Substitutions in a nanobody against a DUF493 family protein

The nanobody in this study covers a mixed surface on a DUF493 family protein from Apibacter muscae: a helical stretch near the N terminus, several strands with their adjoining loops, and a largely hydrophobic C-terminal tail. All structures and binding outcomes here are predictions from a modelled interface, not measurements.

Target sequence: MSNNEINSKDINNKNSEEFYDKLKIQLDESNTLPGKYMFKFIVPTESSKIAKIQKIFEFASPTFSMRDSKNNKYTSISVNIYAVDSTSIINYYKEVSLIEGVMML

Starting nanobody: QVQLQESGGGLVQAGESLRLSCAASGGTFDIRAMGWFRQAPGKEREFVASIGVINGSTYAMDFVKGRFTISRDNSKNTLYLQMNSLKPEDTAVYYCAAINMLSEKLDRSGYAYWGQGTQVTVSS

Backbone model:
């Protein structure tokens, strides 16, 4: 019997791909790209995780806005970029998704 | 407009389990996280746990870790809270709540949508 963690990861990967498919359609139909796009993430407040997000976006000319929670357990990060197409946005989500404990909004 | 409806509350004895459900409808693509809050009589509404819609990440308060498990069925747009080893101090109205794509916070102030609540009563 598989444990709940394994089943949850398979379900979450399928759910993420369904989200990406819907997002791509929505972005392409909006005709807003190329243009500004804002990502919103929440991570445990750890310098390594924050640095990973900064590294992922380093060549996208990002503007970061960060705020720690009251208990300093979580950091909210907004990333504004100029996105060239919907595929690039989805690729950023996929890269960030590899960070353990990240919540993508 | 997003609507949230809780169910599954009731009266149980200490040590027993309950599973709460929250069905989401209307504009659900805008939902980016869902969570549970609870409010005991005379107390402020407090955060219990949350789950991210995109990748399933979860956060839970220390007082429920190991006892409560949050989960979500994306195909049904339904949030769950499995509550094990219930204690009288878990007695509260439990609220389902959701964060839309505009929010940056996981505390109460970041939640734009709320259900009406379901009563959980744990007797000793």
């Amino acid at each position: 019997m598989s444990n709940n963690e394994i089943n949850s990861k398979d379900i979450n990967n399928k759910n993420s791909e369904e989200f990406y498919d819907k997002l791509k359609i929505q972005l392409d139909e909006s005709n807003t790209l190329p243009g500004k796009y804002m990502f919103k993430f929440i991570v445990p407040t750890e310098s390594s995780k924050i640095a990973k997000i900064q590294k992922i976006f380093e060549f996208a000319s990002p503007t970061f806005s960060m705020r720690d929670s009251k208990n300093n357990k979580y950091t909210s990060i907004s990333v504004n970029i100029y996105a060239v197409d919907s595929t690039s946005i989805i690729n950023y989500y996929k890269e960030v998704s590899l960070i353990e404990g990240v919540m993508m909004l | 407009q997003v609507q949230l409806q809780e169910s599954g509350g009731g009266l149980v004895q200490a040590g027993e389990s309950l599973r709460l459900s929250c069905a989401a409808s209307g504009g659900t693509f805008d939902i980016r996280a869902m969570g549970w809050f609870r409010q005991a009589p005379g107390k402020e509404r407090e955060f219990v746990a949350s789950i991210g819609v995109i990748n399933g990440s979860t956060y839970a308060m220390d007082f429920v870790k190991g006892r409560f498990t949050i989960s979500r069925d994306n195909s049904k747009n339904t949030l769950y809270l499995q509550m094990n080893s219930l204690k009288p101090e878990d007695t509260a109205v439990y609220y389902c709540a959701a964060i839309n794509m505009l929010s940056e916070k996981l505390d109460r102030s970041g939640y734009a949508y709320w259900g009406q609540g379901t009563q959980v009563t744990v007797s000793s």

Residues are numbered sequentially along each chain, not by an antibody scheme. Every substitution is in the binder, and each mutant is built from and compared with the running best, initially the starting nanobody.

1. In CDR2, binder N55 hydrogen-bonds to the backbone of target V102 and rests against target M104. In CDR3, the backbone of binder L102 bonds to target K40. How does N55D+L102Q look for binding? Result: Poor; predicted binding deteriorates sharply, and no reliable bound arrangement emerges. A negative charge may be unwelcome beside the tail's backbone, but the two substitutions cannot be judged separately.

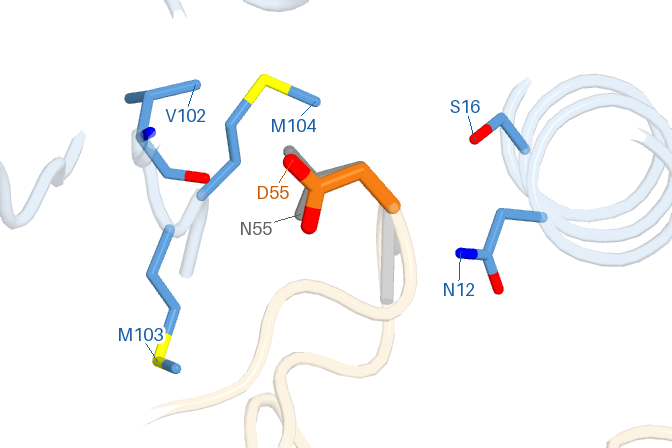
N55D is overlaid on the earlier pose, with the old side chain gray, the new one orange, and target residues including V102 and M104 blue. Only one of the repeated predictions is pictured each time, with dashes for its possible hydrogen bonds; the discussion ignores those that don't recur across predictions.

2. Binder G52, in CDR2, only grazes target M103. How would G52D change the interaction with the target? Result: It would weaken it greatly in the prediction, which finds no dependable pose. Glycine has no side chain, so aspartate probably brings both crowding and charge next to the hydrophobic tail.

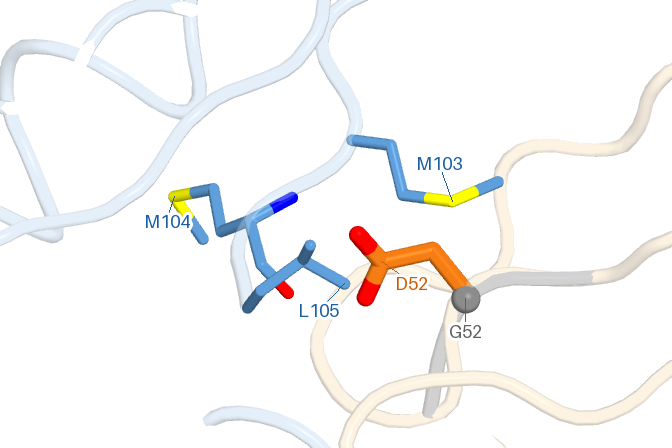
G52D is overlaid on the earlier pose beside target M103, M104 and L105.

3. Binder Y59, in CDR2, lies against target I42, Y74 and M103 and hydrogen-bonds to the target backbone at I42 and G101. With Y59Q, would the binder hold on more firmly? Result: No, it is predicted to hold less firmly. Glutamine still meets target Y74 and M103 but gives up the I42 packing and both hydrogen bonds. Binder F29, E104 and L106 also lose some packing. Glutamine seems to lack the reach and broad face of the tyrosine.

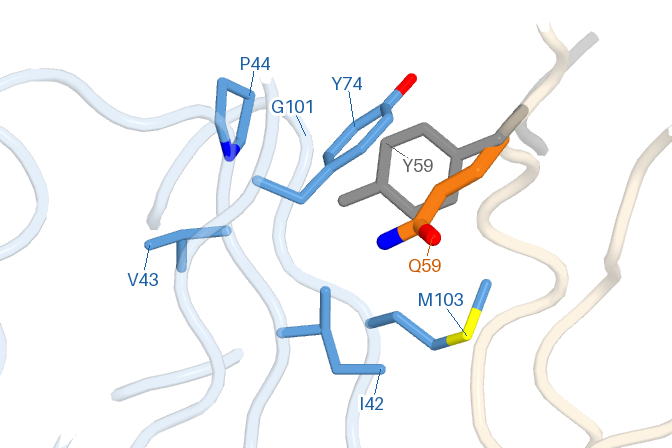
Y59Q is shown with target I42, Y74, G101 and M103.

4. Binder R32, in CDR1, leans on target F19 and L105, while binder S50, in CDR2, just brushes target M103. Does the R32K+S50F mutant hold the target more tightly? Result: Seemingly not; its modelled grip loosens greatly, and its placement becomes uncertain. Lysine keeps the charge but lacks arginine's flat end, and phenylalanine may crowd the tail. Either could be responsible.

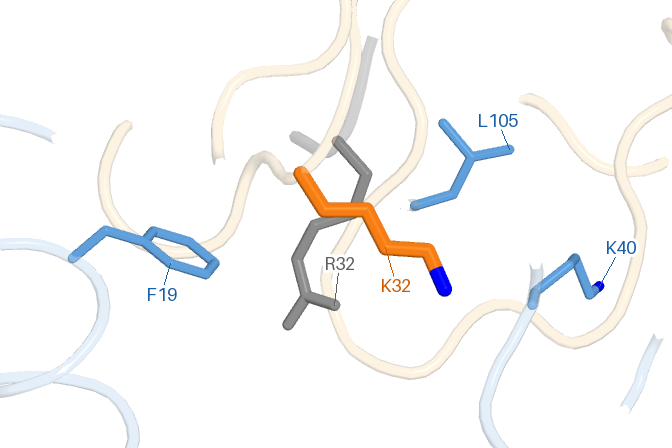
R32K is shown with target F19, K40 and L105.

5. Binder I51, in CDR2, makes only marginal contact with target M103. Is binding lost with I51E? Result: Yes, predicted binding declines. The nanobody adopts a different pose, in which the glutamate hardly reaches target L105. Isoleucine may support CDR2 from within the nanobody, a role that a charged side chain would fill poorly.

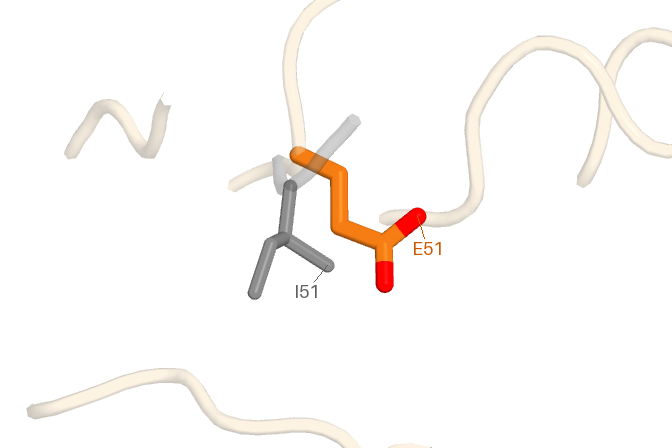
I51E is shown with the old binder overlaid on the new pose.

6. Binder R32 contacts target F19 and L105. Binder E104, in CDR3, lies against target K40 and hydrogen-bonds to target S78 and, through its own backbone, to target S76. How does R32I+E104T look for binding? Result: Poor; computed binding deteriorates severely, leaving no trustworthy pose. Both replacements are short and branched and may fall short of the old partners, though their separate effects are unknown.

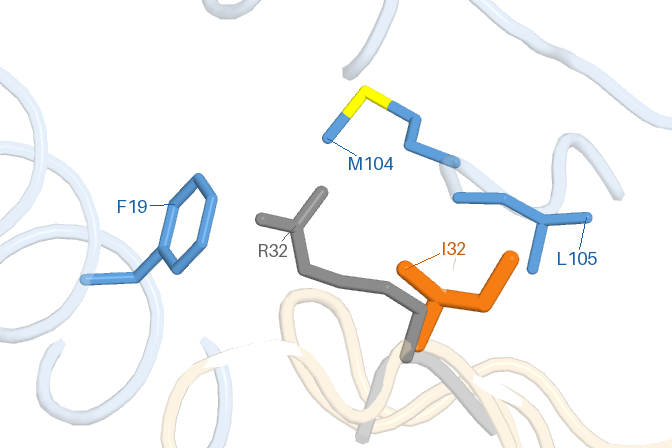
R32I is overlaid on the earlier pose near target F19, M104 and L105.

7. Binder F29, in CDR1, sits against the target helix at F19, K22, L23 and Q26. Binder D107, in CDR3, has no consistent partner. How would F29W+D107E change the interaction? Result: It would strengthen it, by prediction, and this mutant becomes the running best. Tryptophan keeps the helix contacts and adds a hydrogen bond to target Q26. Binder E107 forms a salt bridge with target R67, touches target K70 and bonds to its backbone, and uses its own backbone to bond to target Y74. Binder E104 loses its packing with target K40. The indole's hydrogen-bond donor and glutamate's extra reach may both contribute.

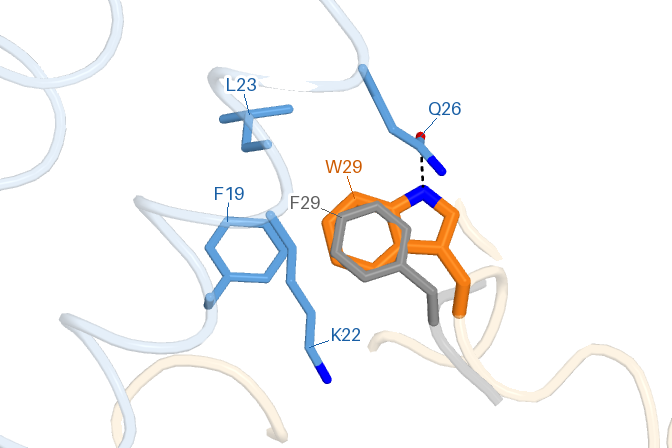
F29W is shown with target F19, K22, L23 and Q26.

8. Binder N55 still bonds to the backbone of target V102 and touches target M104. With N55M, would the binder hold on more firmly? Result: No, far less firmly in the model, which cannot place it with confidence. Methionine is longer than asparagine and has no side-chain donor, suggesting that this site needs a compact amide more than added hydrophobic surface.

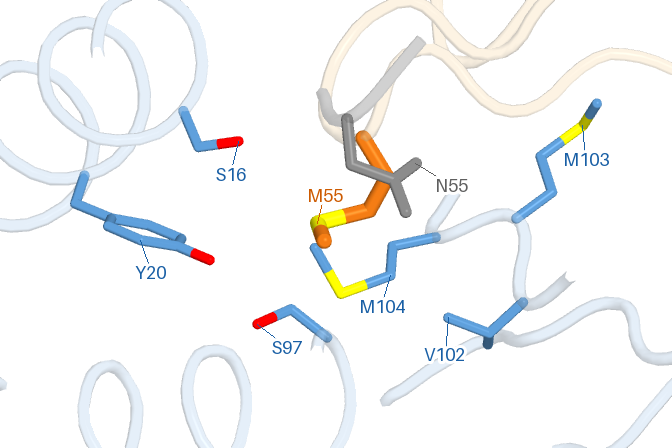
N55M is overlaid on the earlier pose near target Y20, V102 and M104.

9. In CDR2, binder G56 skims target N12, and binder Y59 rests on target I42, Y74 and M103. Does the G56R+Y59L mutant hold the target more tightly? Result: Seemingly not; its predicted grip loosens greatly. Arginine only brushes target I11, N12 and N15. Leucine keeps target Y74 and M103 but misses I42, and binder E107 loses its salt bridge to target R67. Losing the ring plausibly hurts, as with Y59Q, although arginine may share the blame.

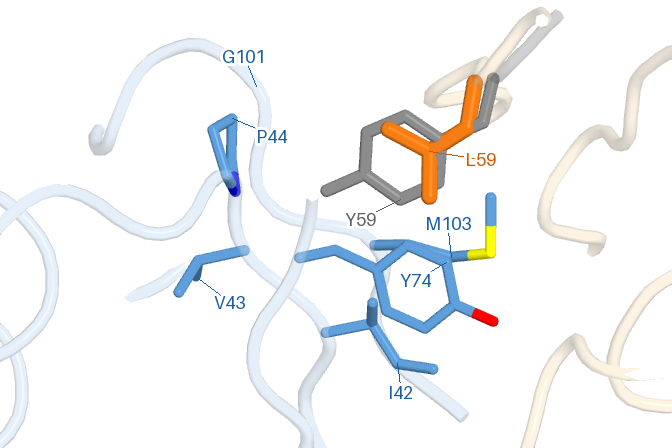
Y59L is shown with target I42, Y74 and M103.

10. Binder N55 engages target V102 and M104, and the backbone of binder L102 bonds to target K40. Is binding lost with N55F+L102D? Result: Yes, computed binding declines steeply, with no convincing pose. A bulky ring cannot replace the amide's hydrogen bond, which could be explanation enough, but the aspartate's part is unresolved.

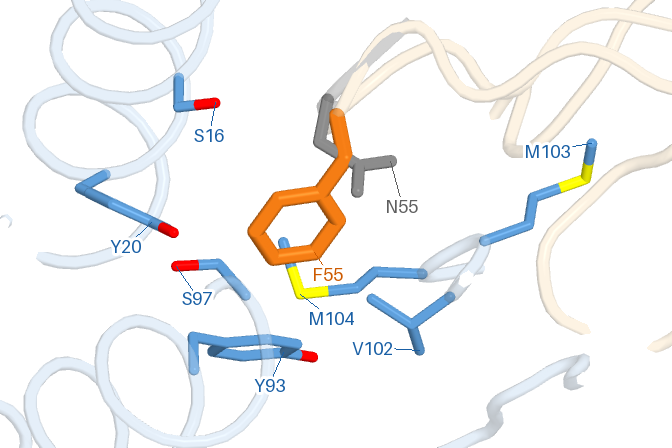
N55F is overlaid on the earlier pose near target Y20, Y93, V102 and M104.

11. Binder N55 meets the target tail at V102 and M104, while binder Y59 spans target I42, Y74 and M103. How does N55L+Y59D look for binding? Result: Poor; predicted binding deteriorates greatly, and the complex is too uncertain to read contacts from. Leucine is close to asparagine in size but nonpolar, and aspartate puts a charge where a ring met hydrophobic side chains. Both changes may be costly.

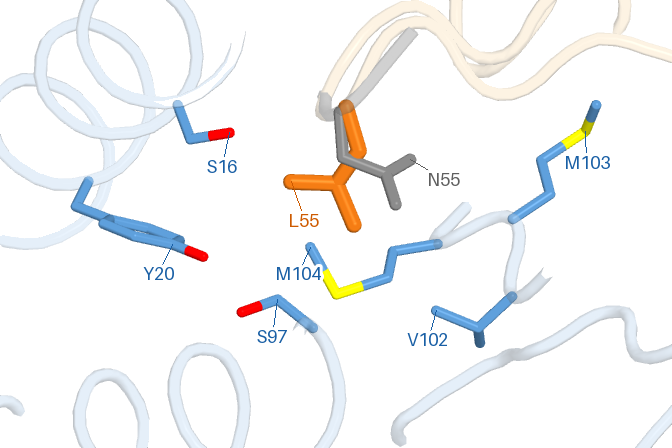
N55L is overlaid on the earlier pose near target S16, V102 and M104.

12. Binder E104 hydrogen-bonds to target S78 through its side chain and to target S76 through its backbone. How would E104D change the interaction? Result: It is predicted to strengthen it, so E104D joins the running best. Aspartate keeps the backbone bond and now nestles against target S76. The S78 bond disappears, as does the packing of binder L106 with target I42. A shorter acid may fit this strand better, but the contacts do not clearly explain the gain.

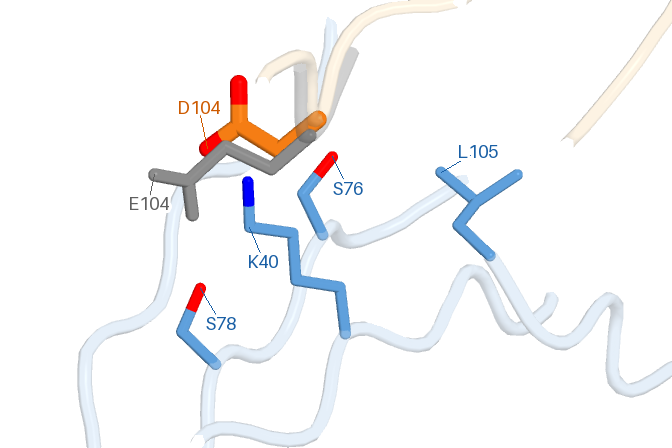
E104D is shown with target K40, S76 and S78.

13. Binder W29 covers target F19, K22, L23 and Q26 and hydrogen-bonds to the last of these, while binder G56 scarcely meets target N12. With W29T+G56F, would the binder hold on more firmly? Result: No, it is expected to hold much less firmly. Threonine makes no lasting contact, and phenylalanine settles against target N15. The lost helix packing is the likelier cause, though neither substitution is tested alone.

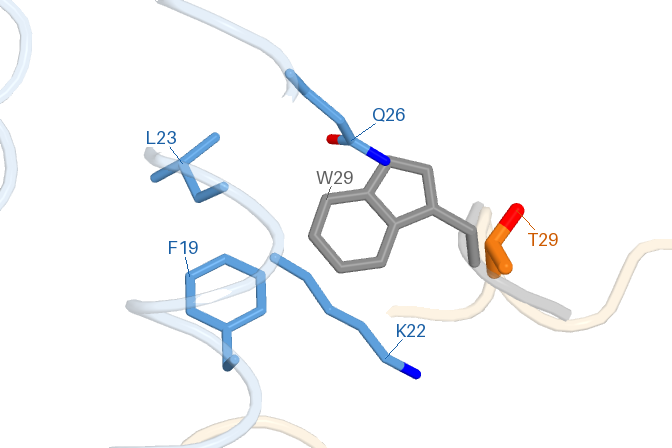
W29T is shown with target F19, K22, L23 and Q26.

14. In the running best, binder Y59 lies against target Y74. Does the Y59R mutant hold the target more tightly? Result: Seemingly not; its computed grip loosens greatly. Arginine keeps that contact, and the backbone of binder S103 gains a bond to target K40. However, binder N55 loses a bond to the backbone of target M104, and binder L106 loses both its backbone bond and its packing with target Y74. A flexible, charged side chain may support the surrounding interface less well than a rigid ring.

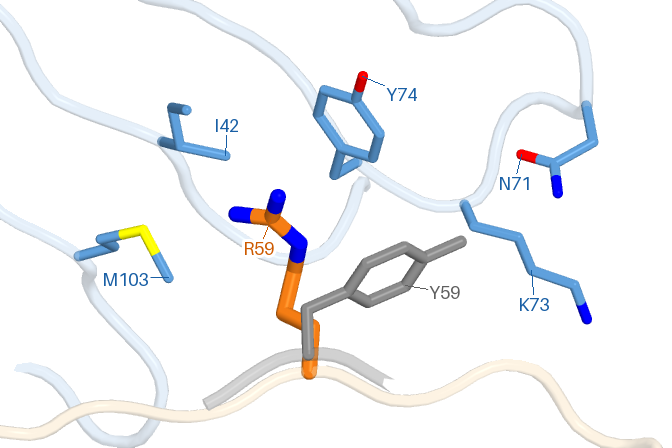
Y59R is shown with target I42, K73, Y74 and M103.

15. Binder S103, in CDR3, lightly touches target K40 and L105. Is binding lost with S103V? Result: Yes, modelled binding declines. Valine touches the same residues just as lightly. Binder Y59 gains a bond to the backbone of target I42 and packing with target P44, and binder L106 regains target I42, but binder E107 loses a hydrogen bond to target Y74. These mixed changes leave the decline unexplained.

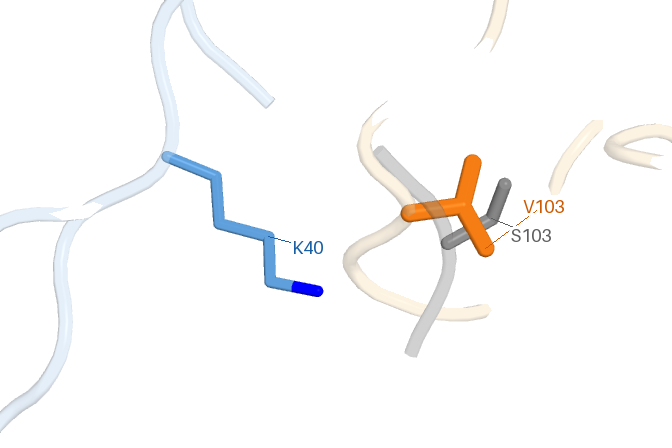
S103V is shown with target K40.

16. Binder I54, in CDR2, fits against target F19, M104 and L105, and its backbone bonds to target S16. Binder N55 touches target M104 and bonds to the target backbone at V102 and M104. How does I54K+N55V look for binding? Result: Poor; predicted binding deteriorates sharply, and no reliable pose remains. Placing a charge in a hydrophobic cluster and removing the amide could each be damaging.

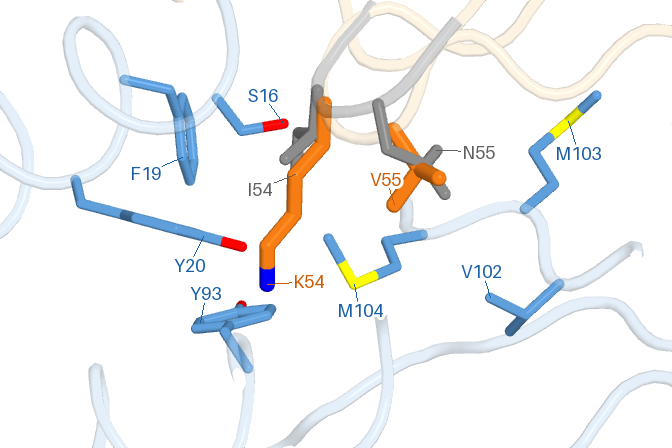
I54K+N55V is overlaid on the earlier pose near target S16, F19, V102 and M104.

17. In CDR3, the backbones of binder L102 and L106 bond to target K40 and Y74 respectively, and L106 also rests on target Y74 and M103. How would L102A+L106N change the interaction? Result: It would weaken it greatly in the model, leaving the binder's position unresolved. Backbone bonds remain chemically possible, so lost hydrophobic bulk or an altered loop shape, from either substitution, is a plausible cause.

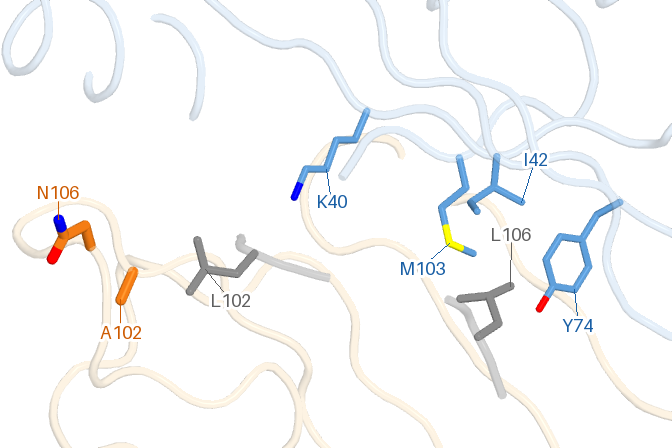
L102A+L106N is overlaid on the earlier pose near target K40, I42, Y74 and M103.

18. Binder S57, in CDR2, bonds to the backbone of target V102 and touches target M103. Binder I99, in CDR3, has no persistent target contact. With S57T+I99L, would the binder hold on more firmly? Result: Yes, more firmly by prediction, and both substitutions enter the running best. Threonine keeps the bond and lies along target G101, V102 and M103. Leucine reaches target L105, and binder L106 regains target I42. The added methyl group and shifted branch may together fit the tail more closely.

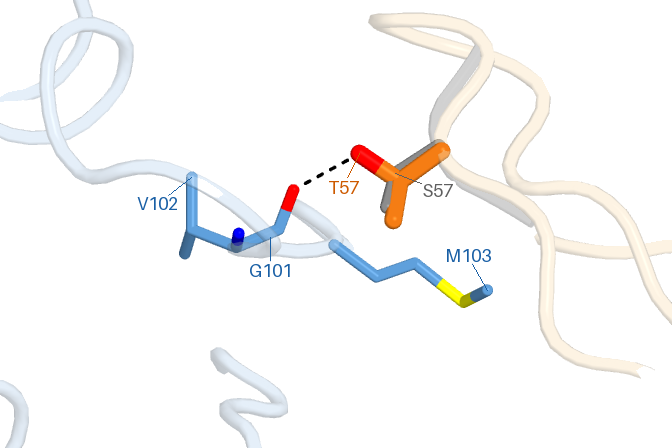
S57T is shown with target G101, V102 and M103.

The best design overall carries F29W+S57T+I99L+E104D+D107E. It is predicted to bind far better than the starting nanobody, and its interface is modelled with confidence.

Final nanobody: QVQLQESGGGLVQAGESLRLSCAASGGTWDIRAMGWFRQAPGKEREFVASIGVINGTTYAMDFVKGRFTISRDNSKNTLYLQMNSLKPEDTAVYYCAALNMLSDKLERSGYAYWGQGTQVTVSS

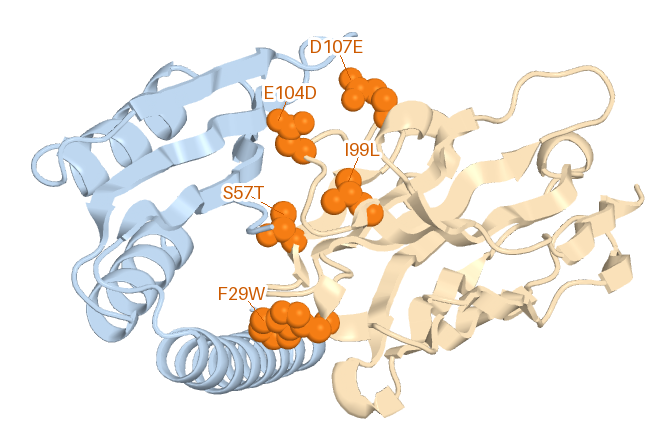
The final complex is shown with the target pale blue, the binder pale orange, and the side chains that differ from the start as orange spheres.

Against this target, the predictions favor a binder that covers the helix and tail with hydrophobic side chains while hydrogen-bonding to the tail's backbone. That means a large aromatic at binder position 29, isoleucine at 54, asparagine at 55, a small hydroxyl-bearing residue at 57 and tyrosine at 59. Binder R32 and L99 add packing against target L105, and binder L106 spans target I42, Y74 and M103. Along the strands, the predictions favor backbone hydrogen bonds from CDR3 and acids of suitable length: binder D104 and E107 both form salt bridges with target R67 in the final model. Of the retained substitutions, only E104D is tested alone, so the others are supported as pairs.

The predictions disfavor replacing binder N55 or Y59, placing acids at binder positions 51 or 52, and putting valine at 103, even though those last three positions make little direct contact. Paired mutants also suggest caution about shrinking binder residue 29, replacing 32, charging 54, enlarging 50 or 56, or giving up the leucines at 102 and 106.